The starting design was a 120-residue nanobody with no well-defined modelled position on its target, YhcF, a GntR-family DNA-binding transcriptional regulator from Bacillota. All structures and binding effects here are computed estimates, not measurements.

Target (possibly a single domain): MIFNDNLPIYIQIMNLIKKRIVIGELKEGDKLPSVRELSTELKVNPNTIQRSYQELEREELVFTQRGMGTFVVENKEIIKDLKKNMASNIVKSFITDMKSLGFNPLEIIELINDSVKEVK

Starting nanobody: QVQLQESGGGLVQAGGSLRLSCAASGSISNIYRMGWYRQAPGKEREFVAGINDRDYTRYADSVKGRFTISRDNDTVYLQMNSLKPEDTAVYYCAAWVLDSRRPGRLKYYWGQGTQVTVSS

Computed backbone of the complex, before any changes:
């Protein structure tokens, strides 16, 4: 995994886990990799992984069961909200980039319409 | 195995406040999270707010900034401020209980519900 310099590493790790949950690679009730395992996989300090897991738990996407590990929450409403929020962030980032290129809202909508016709 | 008793519902004018309480009894040592759901007539039950055993909180978007969930031992409170007619619903207390026989799984318990009616 290649990390972006514009975001704290622990946020990027959170986003990785969130993506795995949304695409179904990590299902409700699944155990996350241990802090050590993920630290080795990503070559990232274990403290950074631990911070990512703590923040994911604060967001209610995972919970820690003492002596057993960290697990994806069993709550379809929370997972549905996660998918919606990630999609919204993609759209927001796209709009920001288009505005930086000088496109106004009508031009953005028009481009999206044209581009949708070309998606296979 | 877990019993939940709600109280504090009632009739209130728009802009007013109510405080709901939910007391848990029975086999309460494995309660991971308690919270509130609501169901308006003709609608599906929806998540309102939750608090876990580490005092992490989560709110539905529709109530953020107006509702505050808190916990005192085995009793959970929902402070509802700036109430709107669309907050009218039966409010259900819920408890999420760790299943010691199935790591990563939760059991849910529900109260009987308390009516909140917000008049315009």
């Amino acid at each position: 995994m290649i990390f972006n310099d514009n975001l704290p590493i622990y946020i990027q790790i959170m986003n990785l886990i969130k993506k795995r949950i949304v695409i179904g690679e990590l299902k409700e009730g699944d155990k996350l990799p241990s802090v050590r395992e993920l630290s080795t996989e990503l070559k990232v300090n274990p403290n950074t992984i631990q911070r990512s897991y703590q923040e994911l738990e604060r967001e209610e996407l995972v919970f820690t069961q003492r002596g057993m590990g960290t697990f994806v929450v069993e709550n379809k409403e929370i997972i549905k909200d996660l998918k919606k929020n990630m999609a919204s962030n993609i759209v927001k980032s796209f709009i920001t980039d288009m505005k930086s290129l000088g496109f106004n809202p009508l031009e953005i909508i028009e481009l999206i319409n044209d581009s949708v016709k070309e998606v296979k | 195995q877990v019993q939940l008793q709600e109280s504090g519902g009632g009739l209130v004018q728009a802009g007013g406040s109510l405080r709901l309480s939910c007391a848990a009894s029975g086999s309460i040592s494995n309660i991971y999270r308690m919270g509130w759901y609501r169901q308006a007539p003709g609608k599906e039950r929806e998540f309102v707010a939750g608090i876990n055993d580490r005092d992490y909180t989560r709110y539905a978007d529709s109530v953020k900034g107006r509702f505050t969930i808190s916990r005192d031992n085995d009793t959970v409170y929902l402070q509802m401020n700036s109430l709107k007619p669309e907050d009218t619903a039966v409010y259900y207390c819920a408890a999420w209980v760790l299943d010691s026989r199935r790591p990563g799984r939760l059991k849910y318990y529900w109260g009987q519900g308390t009516q909140v009616t917000v008049s315009s």

Residues are numbered sequentially along each chain, without an antibody numbering scheme. Each variant was made from, and compared with, the best design so far, called the reference.

## Variant 1: Arg33His

Arg33His, in CDR1, improved predicted binding. Whereas the starting design had no dependable interface, the new histidine lay against Glu60 in a target loop and formed a hydrogen bond with it. A compact ring that can donate a hydrogen bond may fit here better than a long, flexible arginine. This became the reference.

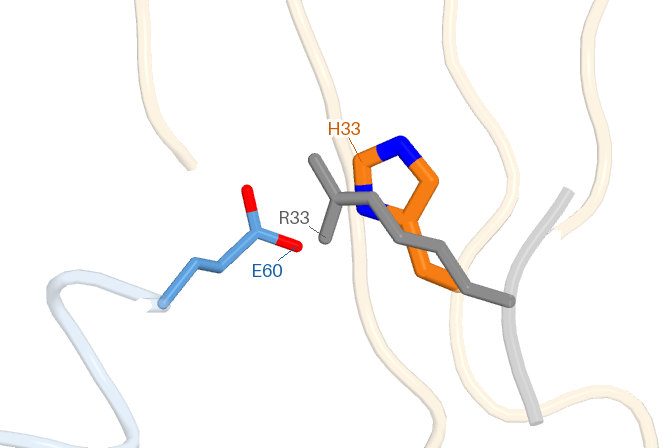
Arg33His beside target Glu60, with the old side chain gray, the new one orange and target residues blue. These views use one predicted model apiece and draw its polar contacts as dashes; the description keeps to bonds found in a majority of the models.

## Variant 2: Tyr56Trp and Arg58Tyr

With Tyr56Trp and Arg58Tyr in CDR2, predicted affinity decreased. Binder Tyr56 had rested against target Arg58, while the binder's own Arg58 had touched target Glu59 and formed a salt bridge with Glu60. The variant could not be placed reliably. Losing the positive charge is a plausible cause, though the bulkier tryptophan may have contributed.

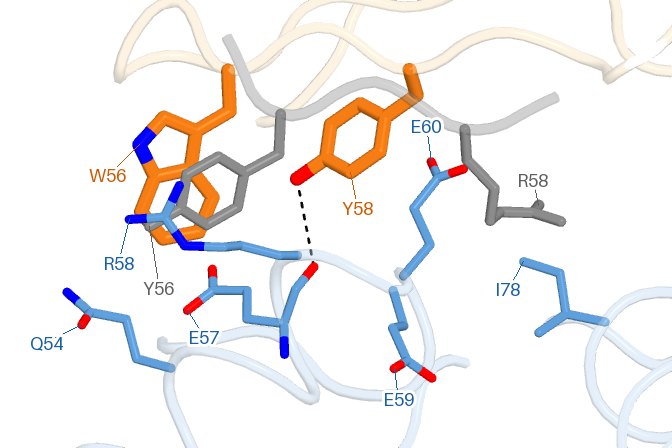
Tyr56Trp and Arg58Tyr with target Gln54, Glu57, Arg58, Glu59, Glu60 and Ile78.

## Variant 3: Ser100Pro

Ser100Pro, in CDR3, left predicted binding unchanged. Both serine and proline only grazed target Gln65 and Met68. Proline restricts the backbone and lacks serine's hydroxyl, but neither difference seemed to matter at the edge of the interface. Serine was retained.

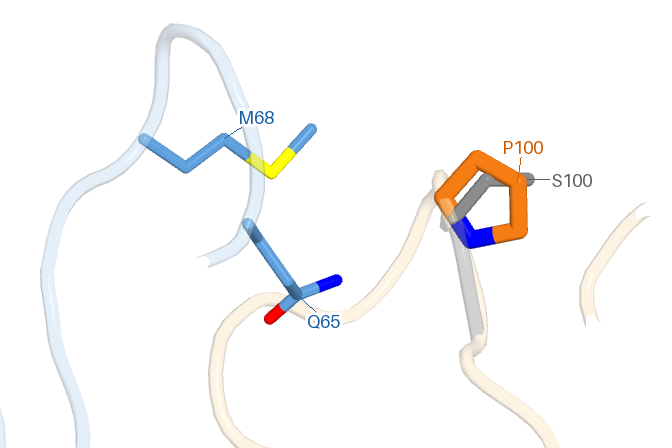
Ser100Pro near target Gln65 and Met68.

## Variant 4: Arg54Lys and Leu98Met

Combining Arg54Lys in CDR2 with Leu98Met in CDR3 gave a large increase in predicted affinity. Lysine kept arginine's salt bridge to Glu57 on a target helix and also nestled against that residue. Methionine, like leucine, lay on Phe63 and Gln65 in the target's strands, where its unbranched chain may have adapted more easily.

The gain came despite the loss of a hydrogen bond from binder Tyr32 to target Glu57. Neither mutation can be credited separately, and both entered the reference.

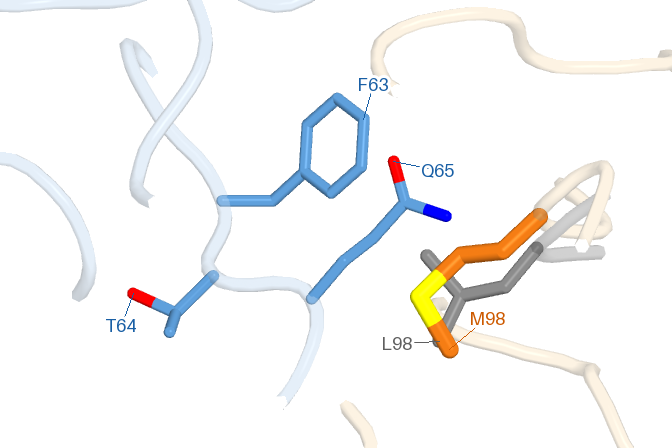
Leu98Met against target Phe63, Thr64 and Gln65.

## Variant 5: Tyr108Arg

The CDR3 mutation Tyr108Arg made no appreciable difference to predicted binding. Arginine took over tyrosine's hydrogen bond to the backbone of target Glu74, so either side chain could apparently do that job. Elsewhere, binder Arg58 gained contact with target Ile78, and binder Trp96 exchanged Ile78 for Asn75. The reference stayed as it was.

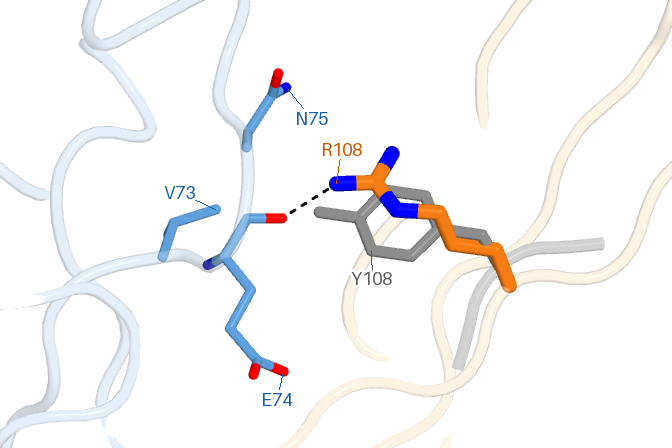
Tyr108Arg alongside target Val73, Glu74 and Asn75.

## Variant 6: Gly104Asn

Gly104Asn, in CDR3, was predicted to bind much more weakly. The glycine backbone had been hydrogen-bonded to target Gln65, and with asparagine there was no longer a credible binding arrangement. Glycine allows close approach and backbone angles that most residues find costly, so the loop probably needed one or both of those properties.

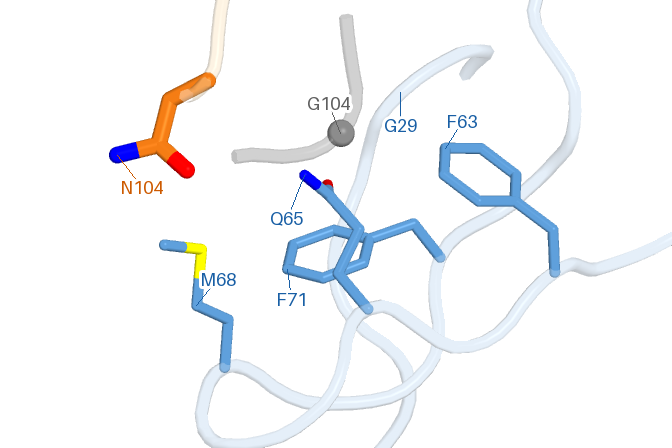
Gly104Asn laid onto the earlier design's pose, among target Gly29, Phe63, Gln65, Met68 and Phe71.

## Variant 7: Asn52Thr, Trp96Ser and Tyr108Arg

The variant with Asn52Thr in CDR2 and Trp96Ser and Tyr108Arg in CDR3 scored above the reference. Asn52 had only brushed target Glu57 and Glu60, whereas threonine settled against Glu60. Trp96 had touched target Glu60, Val73 and Ile78, and Tyr108 had bonded to the Glu74 backbone, but neither replacement held a consistent contact.

Meanwhile, binder Tyr32 reached target Val73, binder Arg58 reached Ile78, and His33 lost its hydrogen bond to Glu60. Removing the bulky tryptophan may have let its neighbors sit closer. Tyr108Arg had been neutral alone, which hints at the other two mutations without separating them. All three were carried forward.

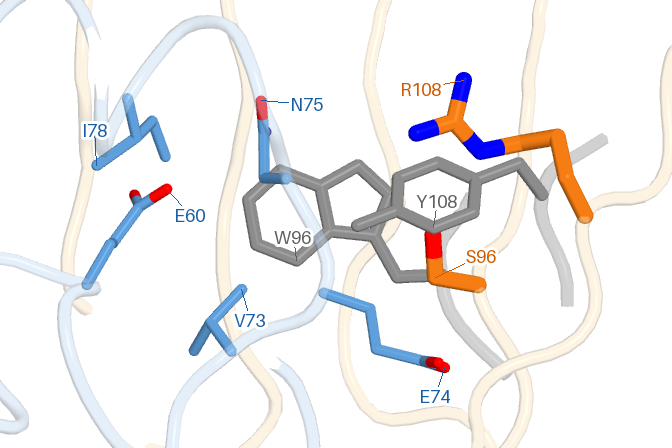
Trp96Ser and Tyr108Arg with target Glu60, Val73, Glu74, Asn75 and Ile78.

## Variant 8: Asp53Asn, Asp99Ile and Ser100Pro

Predicted binding was essentially unchanged by Asp53Asn in CDR2 together with Asp99Ile and Ser100Pro in CDR3. Asp53 had placed a negative charge near the equally negative target Glu57, while asparagine made no lasting contact. Ile99 preserved the hydrogen bond to target Gln65, which came from the backbone, and Pro100 still skimmed Gln65 and Met68. Binder His33 recovered its bond to target Glu60, but the set brought no net benefit and was dropped.

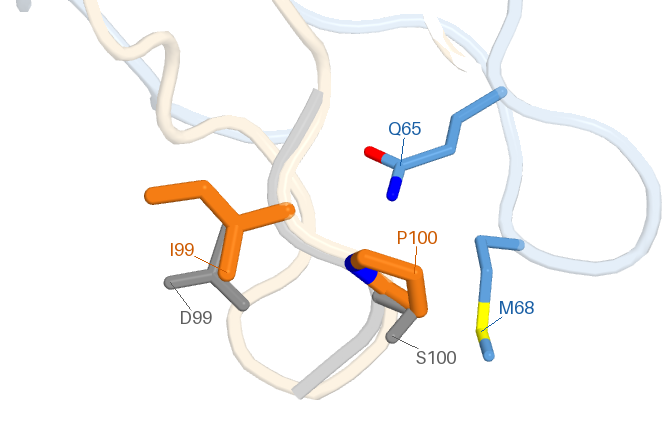
Asp99Ile and Ser100Pro beside target Gln65 and Met68.

## Variant 9: Asp53Asn

On its own, Asp53Asn scored level with the reference. It removed the charge next to target Glu57 while keeping nearly the same shape, and formed no stable contact in return. The apparent repulsion therefore seems to have cost little, perhaps because water screened it. Aspartate stayed.

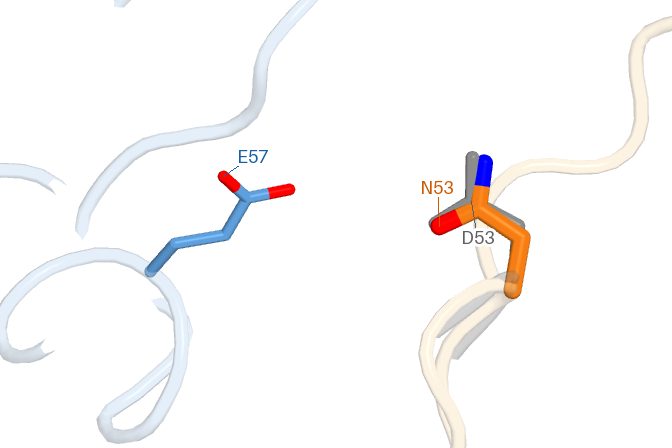
Asp53Asn near target Glu57.

## Variant 10: Asp53Gly, Tyr56Asn and Leu106Ile

Predicted affinity fell sharply with Asp53Gly and Tyr56Asn in CDR2 plus Leu106Ile in CDR3. In the reference, Asp53 sat near target Glu57, Tyr56 covered target Glu57 and Arg58, and Leu106 lay against Phe63 and Glu74, with a backbone hydrogen bond to the latter.

The variant's placement was uncertain. Glycine may have loosened CDR2, asparagine lacked the broad aromatic face, and isoleucine's branching near the backbone could have disturbed CDR3. Their effects cannot be separated.

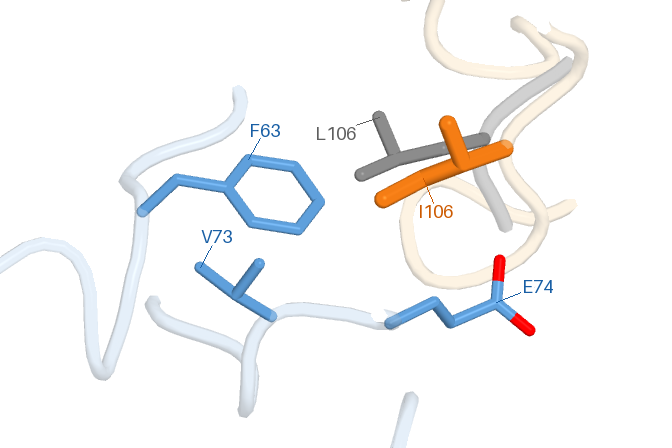
Leu106Ile laid onto the earlier design's pose, with target Phe63, Val73 and Glu74.

## Variant 11: Asp53Arg

Asp53Arg was predicted to bind far worse. Reversing the charge beside target Glu57 might have created a salt bridge, but arginine found no persistent partner, and binder Tyr32 lost contact with target Val73. The contacts do not fully explain so large a drop. Since asparagine was tolerated, arginine's size or its positive charge next to binder Lys54 is a likelier cause than the loss of the acid.

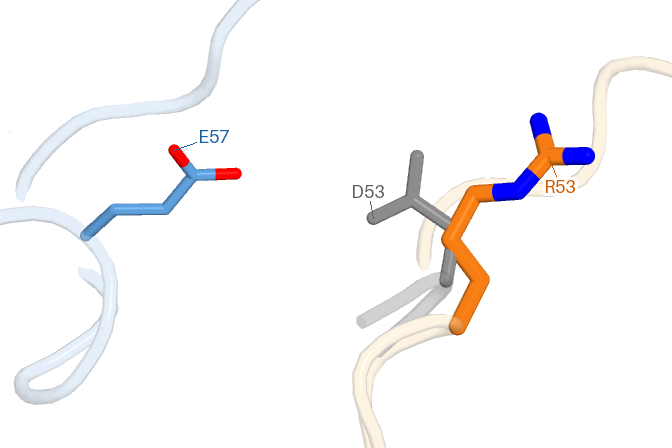
Asp53Arg near target Glu57.

## Variant 12: Thr52His and Tyr56Gln

The CDR2 pair Thr52His and Tyr56Gln scored far below the reference. The nanobody adopted a different pose, in which His52 only grazed target Glu57 and Arg58, giving up threonine's contact with Glu60. Gln56 still touched target Arg58 but, unlike tyrosine, missed Glu57. A larger residue at 52, the missing ring at 56, or both may have unseated the loop.

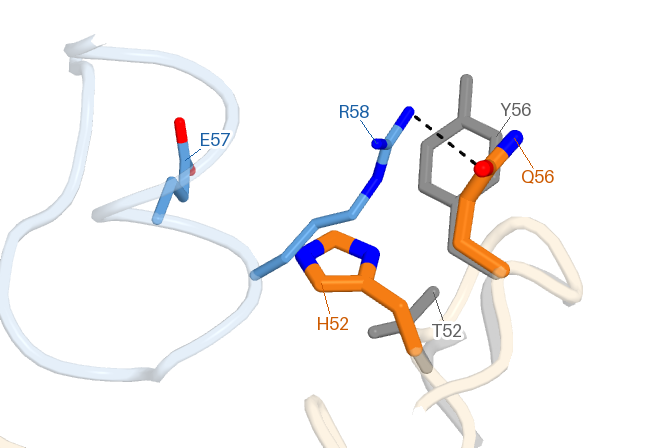
Thr52His and Tyr56Gln with target Glu57 and Arg58, the old binder laid onto the new pose.

## Variant 13: Arg58Phe

Arg58Phe, in the binder's CDR2, greatly reduced predicted binding. Arginine had lain against target Glu60 and Ile78 while forming a salt bridge with Glu60, and the variant had no convincing docked position. Phenylalanine could offer Ile78 a hydrophobic surface but cannot pair with a carboxylate. This single mutation suggests that arginine's charge and reach mattered, consistent with variant 2.

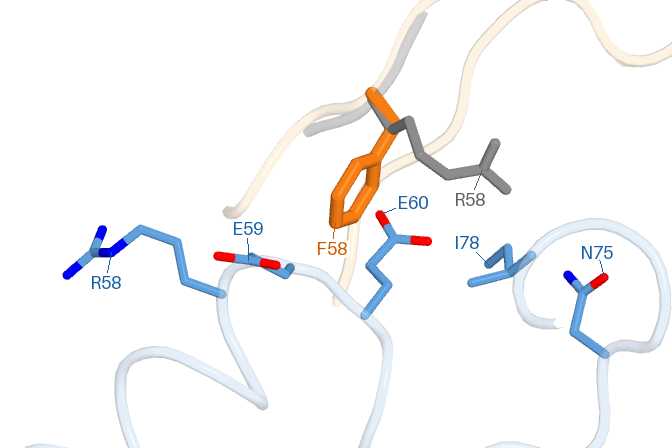
Binder Arg58Phe laid onto the earlier design's pose, with target Arg58, Glu59, Glu60, Asn75 and Ile78.

## Variant 14: Asp99Ile and Ser100Pro

Asp99Ile with Ser100Pro neither raised nor lowered predicted affinity noticeably. The backbone at 99 remained bonded to target Gln65, and residue 100 stayed in marginal contact with Gln65 and Met68. Exchanging an acid for a hydrophobic residue was presumably tolerated because the main chain did the work. Binder His33 again regained its bond to target Glu60 without benefit, and the reference was kept.

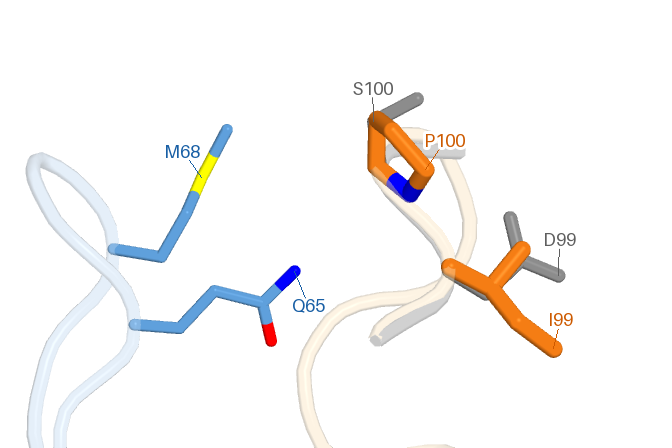
Asp99Ile and Ser100Pro next to target Gln65 and Met68.

## Variant 15: Arg58Leu and Leu106Tyr

With Arg58Leu and Leu106Tyr, the nanobody was predicted to bind much more weakly. Binder Arg58 had engaged target Glu60 and Ile78, and Leu106 had fitted against Phe63 and Glu74. No reliable complex emerged for the variant. Leucine at 58 could not form the salt bridge, which might suffice to explain the drop, so any crowding by the larger Tyr106 remains a guess.

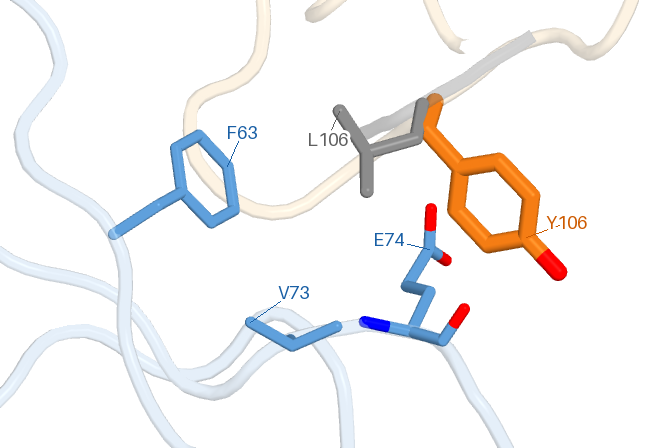
Leu106Tyr laid onto the earlier design's pose, beside target Phe63, Val73 and Glu74.

## Variant 16: Ser100Pro

Tried alone on the current reference, Ser100Pro again left predicted binding unchanged. Proline made the same glancing contact with target Gln65 and Met68 as serine, suggesting that the position had remained peripheral despite the mutations around it. It was not adopted.

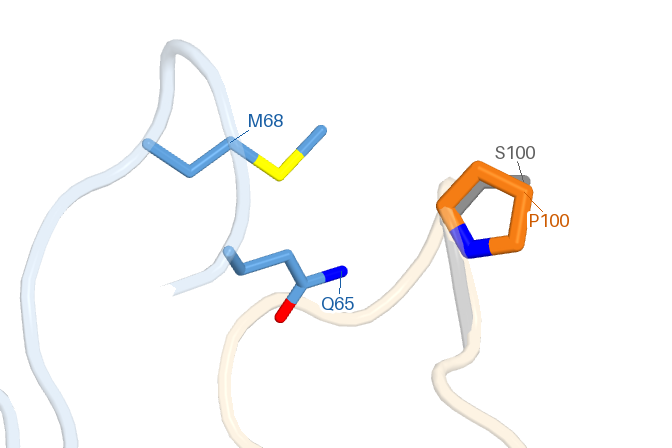
Ser100Pro with target Gln65 and Met68.

## Variant 17: Asp53Val, Tyr56Val and Pro103Gly

Together, Asp53Val and Tyr56Val in CDR2 and Pro103Gly in CDR3 caused a steep decrease in predicted affinity. Asp53 had been near target Glu57, Tyr56 had spanned target Glu57 and Arg58, and Pro103 had rested on Met68 and Phe71. The modelled pose became unreliable. Valine offers less surface than tyrosine, and glycine removes both proline's nonpolar ring and its rigidity, so both loops may have suffered.

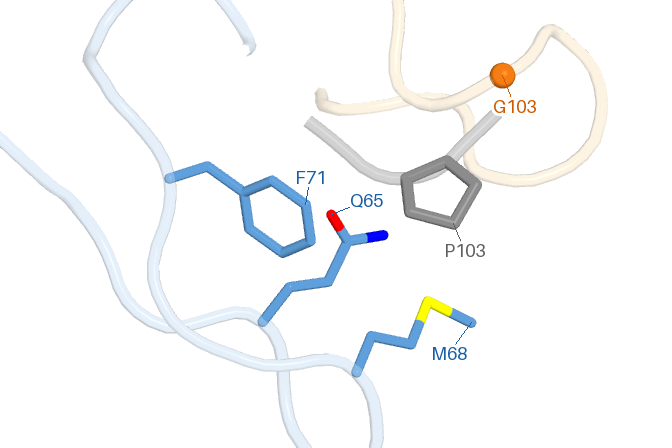
Pro103Gly laid onto the earlier design's pose, with target Gln65, Met68 and Phe71.

## Variant 18: Tyr32Gly and Asp99Trp

Tyr32Gly in CDR1 combined with Asp99Trp in CDR3 scored well below the reference, a large loss. Tyr32 had covered target Phe63 and Val73, and the Asp99 backbone had bonded to Gln65. The variant could not be positioned with confidence. Stripping the ring from that hydrophobic patch is a plausible cause, although tryptophan may also have been too big for a position that had accepted isoleucine.

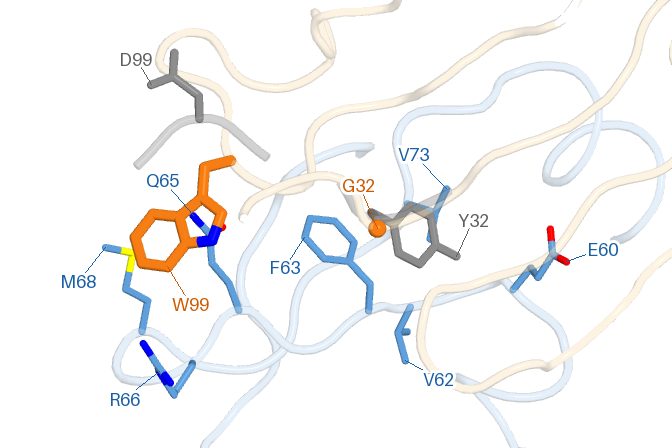
Tyr32Gly and Asp99Trp laid onto the earlier design's pose, with target residues including Phe63, Gln65, Met68 and Val73.

## Variant 19: Tyr56Phe, Met98Ile and Arg105Val

Predicted binding was strongly reduced by Tyr56Phe in CDR2 with Met98Ile and Arg105Val in CDR3. Tyr56 had contacted target Glu57 and Arg58, and Met98 had contacted Phe63 and Gln65. Arg105 had bridged two target loops, bonding to the Glu28 backbone, touching Gly29 and Glu74, and forming a salt bridge with Glu74.

No trustworthy pose remained. Valine has neither arginine's reach nor its charge, making it the obvious suspect, but the missing hydroxyl at 56 and the branching at 98 were not tested separately.

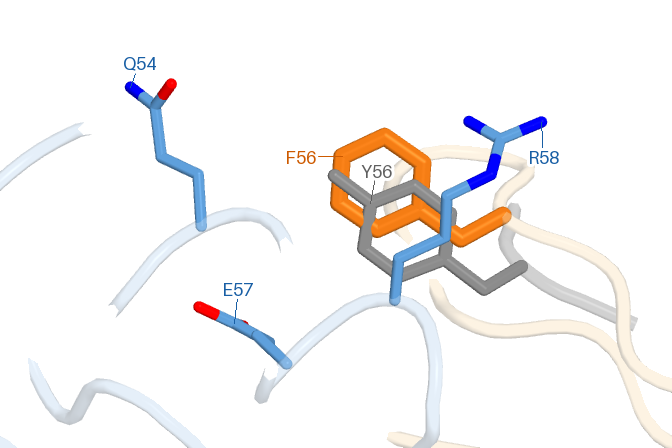
Tyr56Phe with target Gln54, Glu57 and Arg58.

## What the predictions favor

The best design was variant 7, carrying Arg33His, Asn52Thr, Arg54Lys, Trp96Ser, Leu98Met and Tyr108Arg. It was predicted to bind far better than the start, with moderate confidence in its modelled interface.

Final nanobody: QVQLQESGGGLVQAGGSLRLSCAASGSISNIYHMGWYRQAPGKEREFVAGITDKDYTRYADSVKGRFTISRDNDTVYLQMNSLKPEDTAVYYCAASVMDSRRPGRLKRYWGQGTQVTVSS

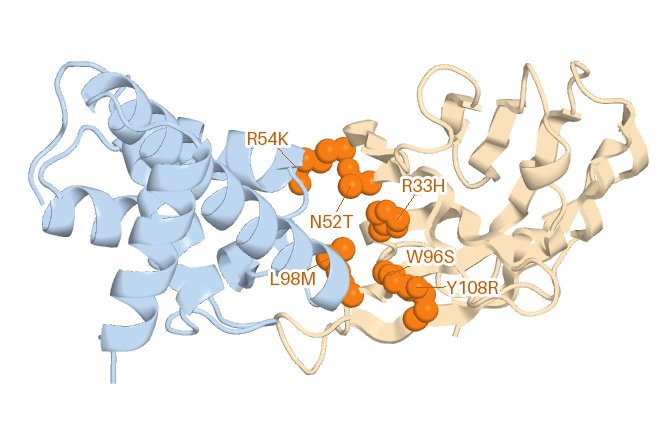
The final complex, with the target pale blue, the binder pale orange and side chains that differ from the start as orange spheres.

The predictions favor long, positive binder side chains facing the target's glutamates: Lys54 at Glu57, Arg58 at Glu60 and Arg105 at Glu74. Of these, Arg58 has the most direct support. Beside it, the models favor a compact Thr52 against Glu60 and Tyr56 across the target helix at Glu57 and Arg58, although Tyr56 was only ever changed alongside other residues.

The target's hydrophobic surface appears to want closely fitting rings and nonpolar chains, with binder Tyr32, Met98 and Leu106 around Phe63, and Pro103 on Met68 and Phe71. Binder backbone hydrogen bonds from 99 and 104 to Gln65, and from 106 to Glu74, complete the interface, with glycine preferred at 104. There was some latitude at binder positions 99, 100 and 108, and the best design did without a large residue at 96.

The predictions argue against hydrophobic replacements for binder Arg58, adding a side chain such as asparagine at 104, and placing arginine at 53 simply because a target glutamate is nearby.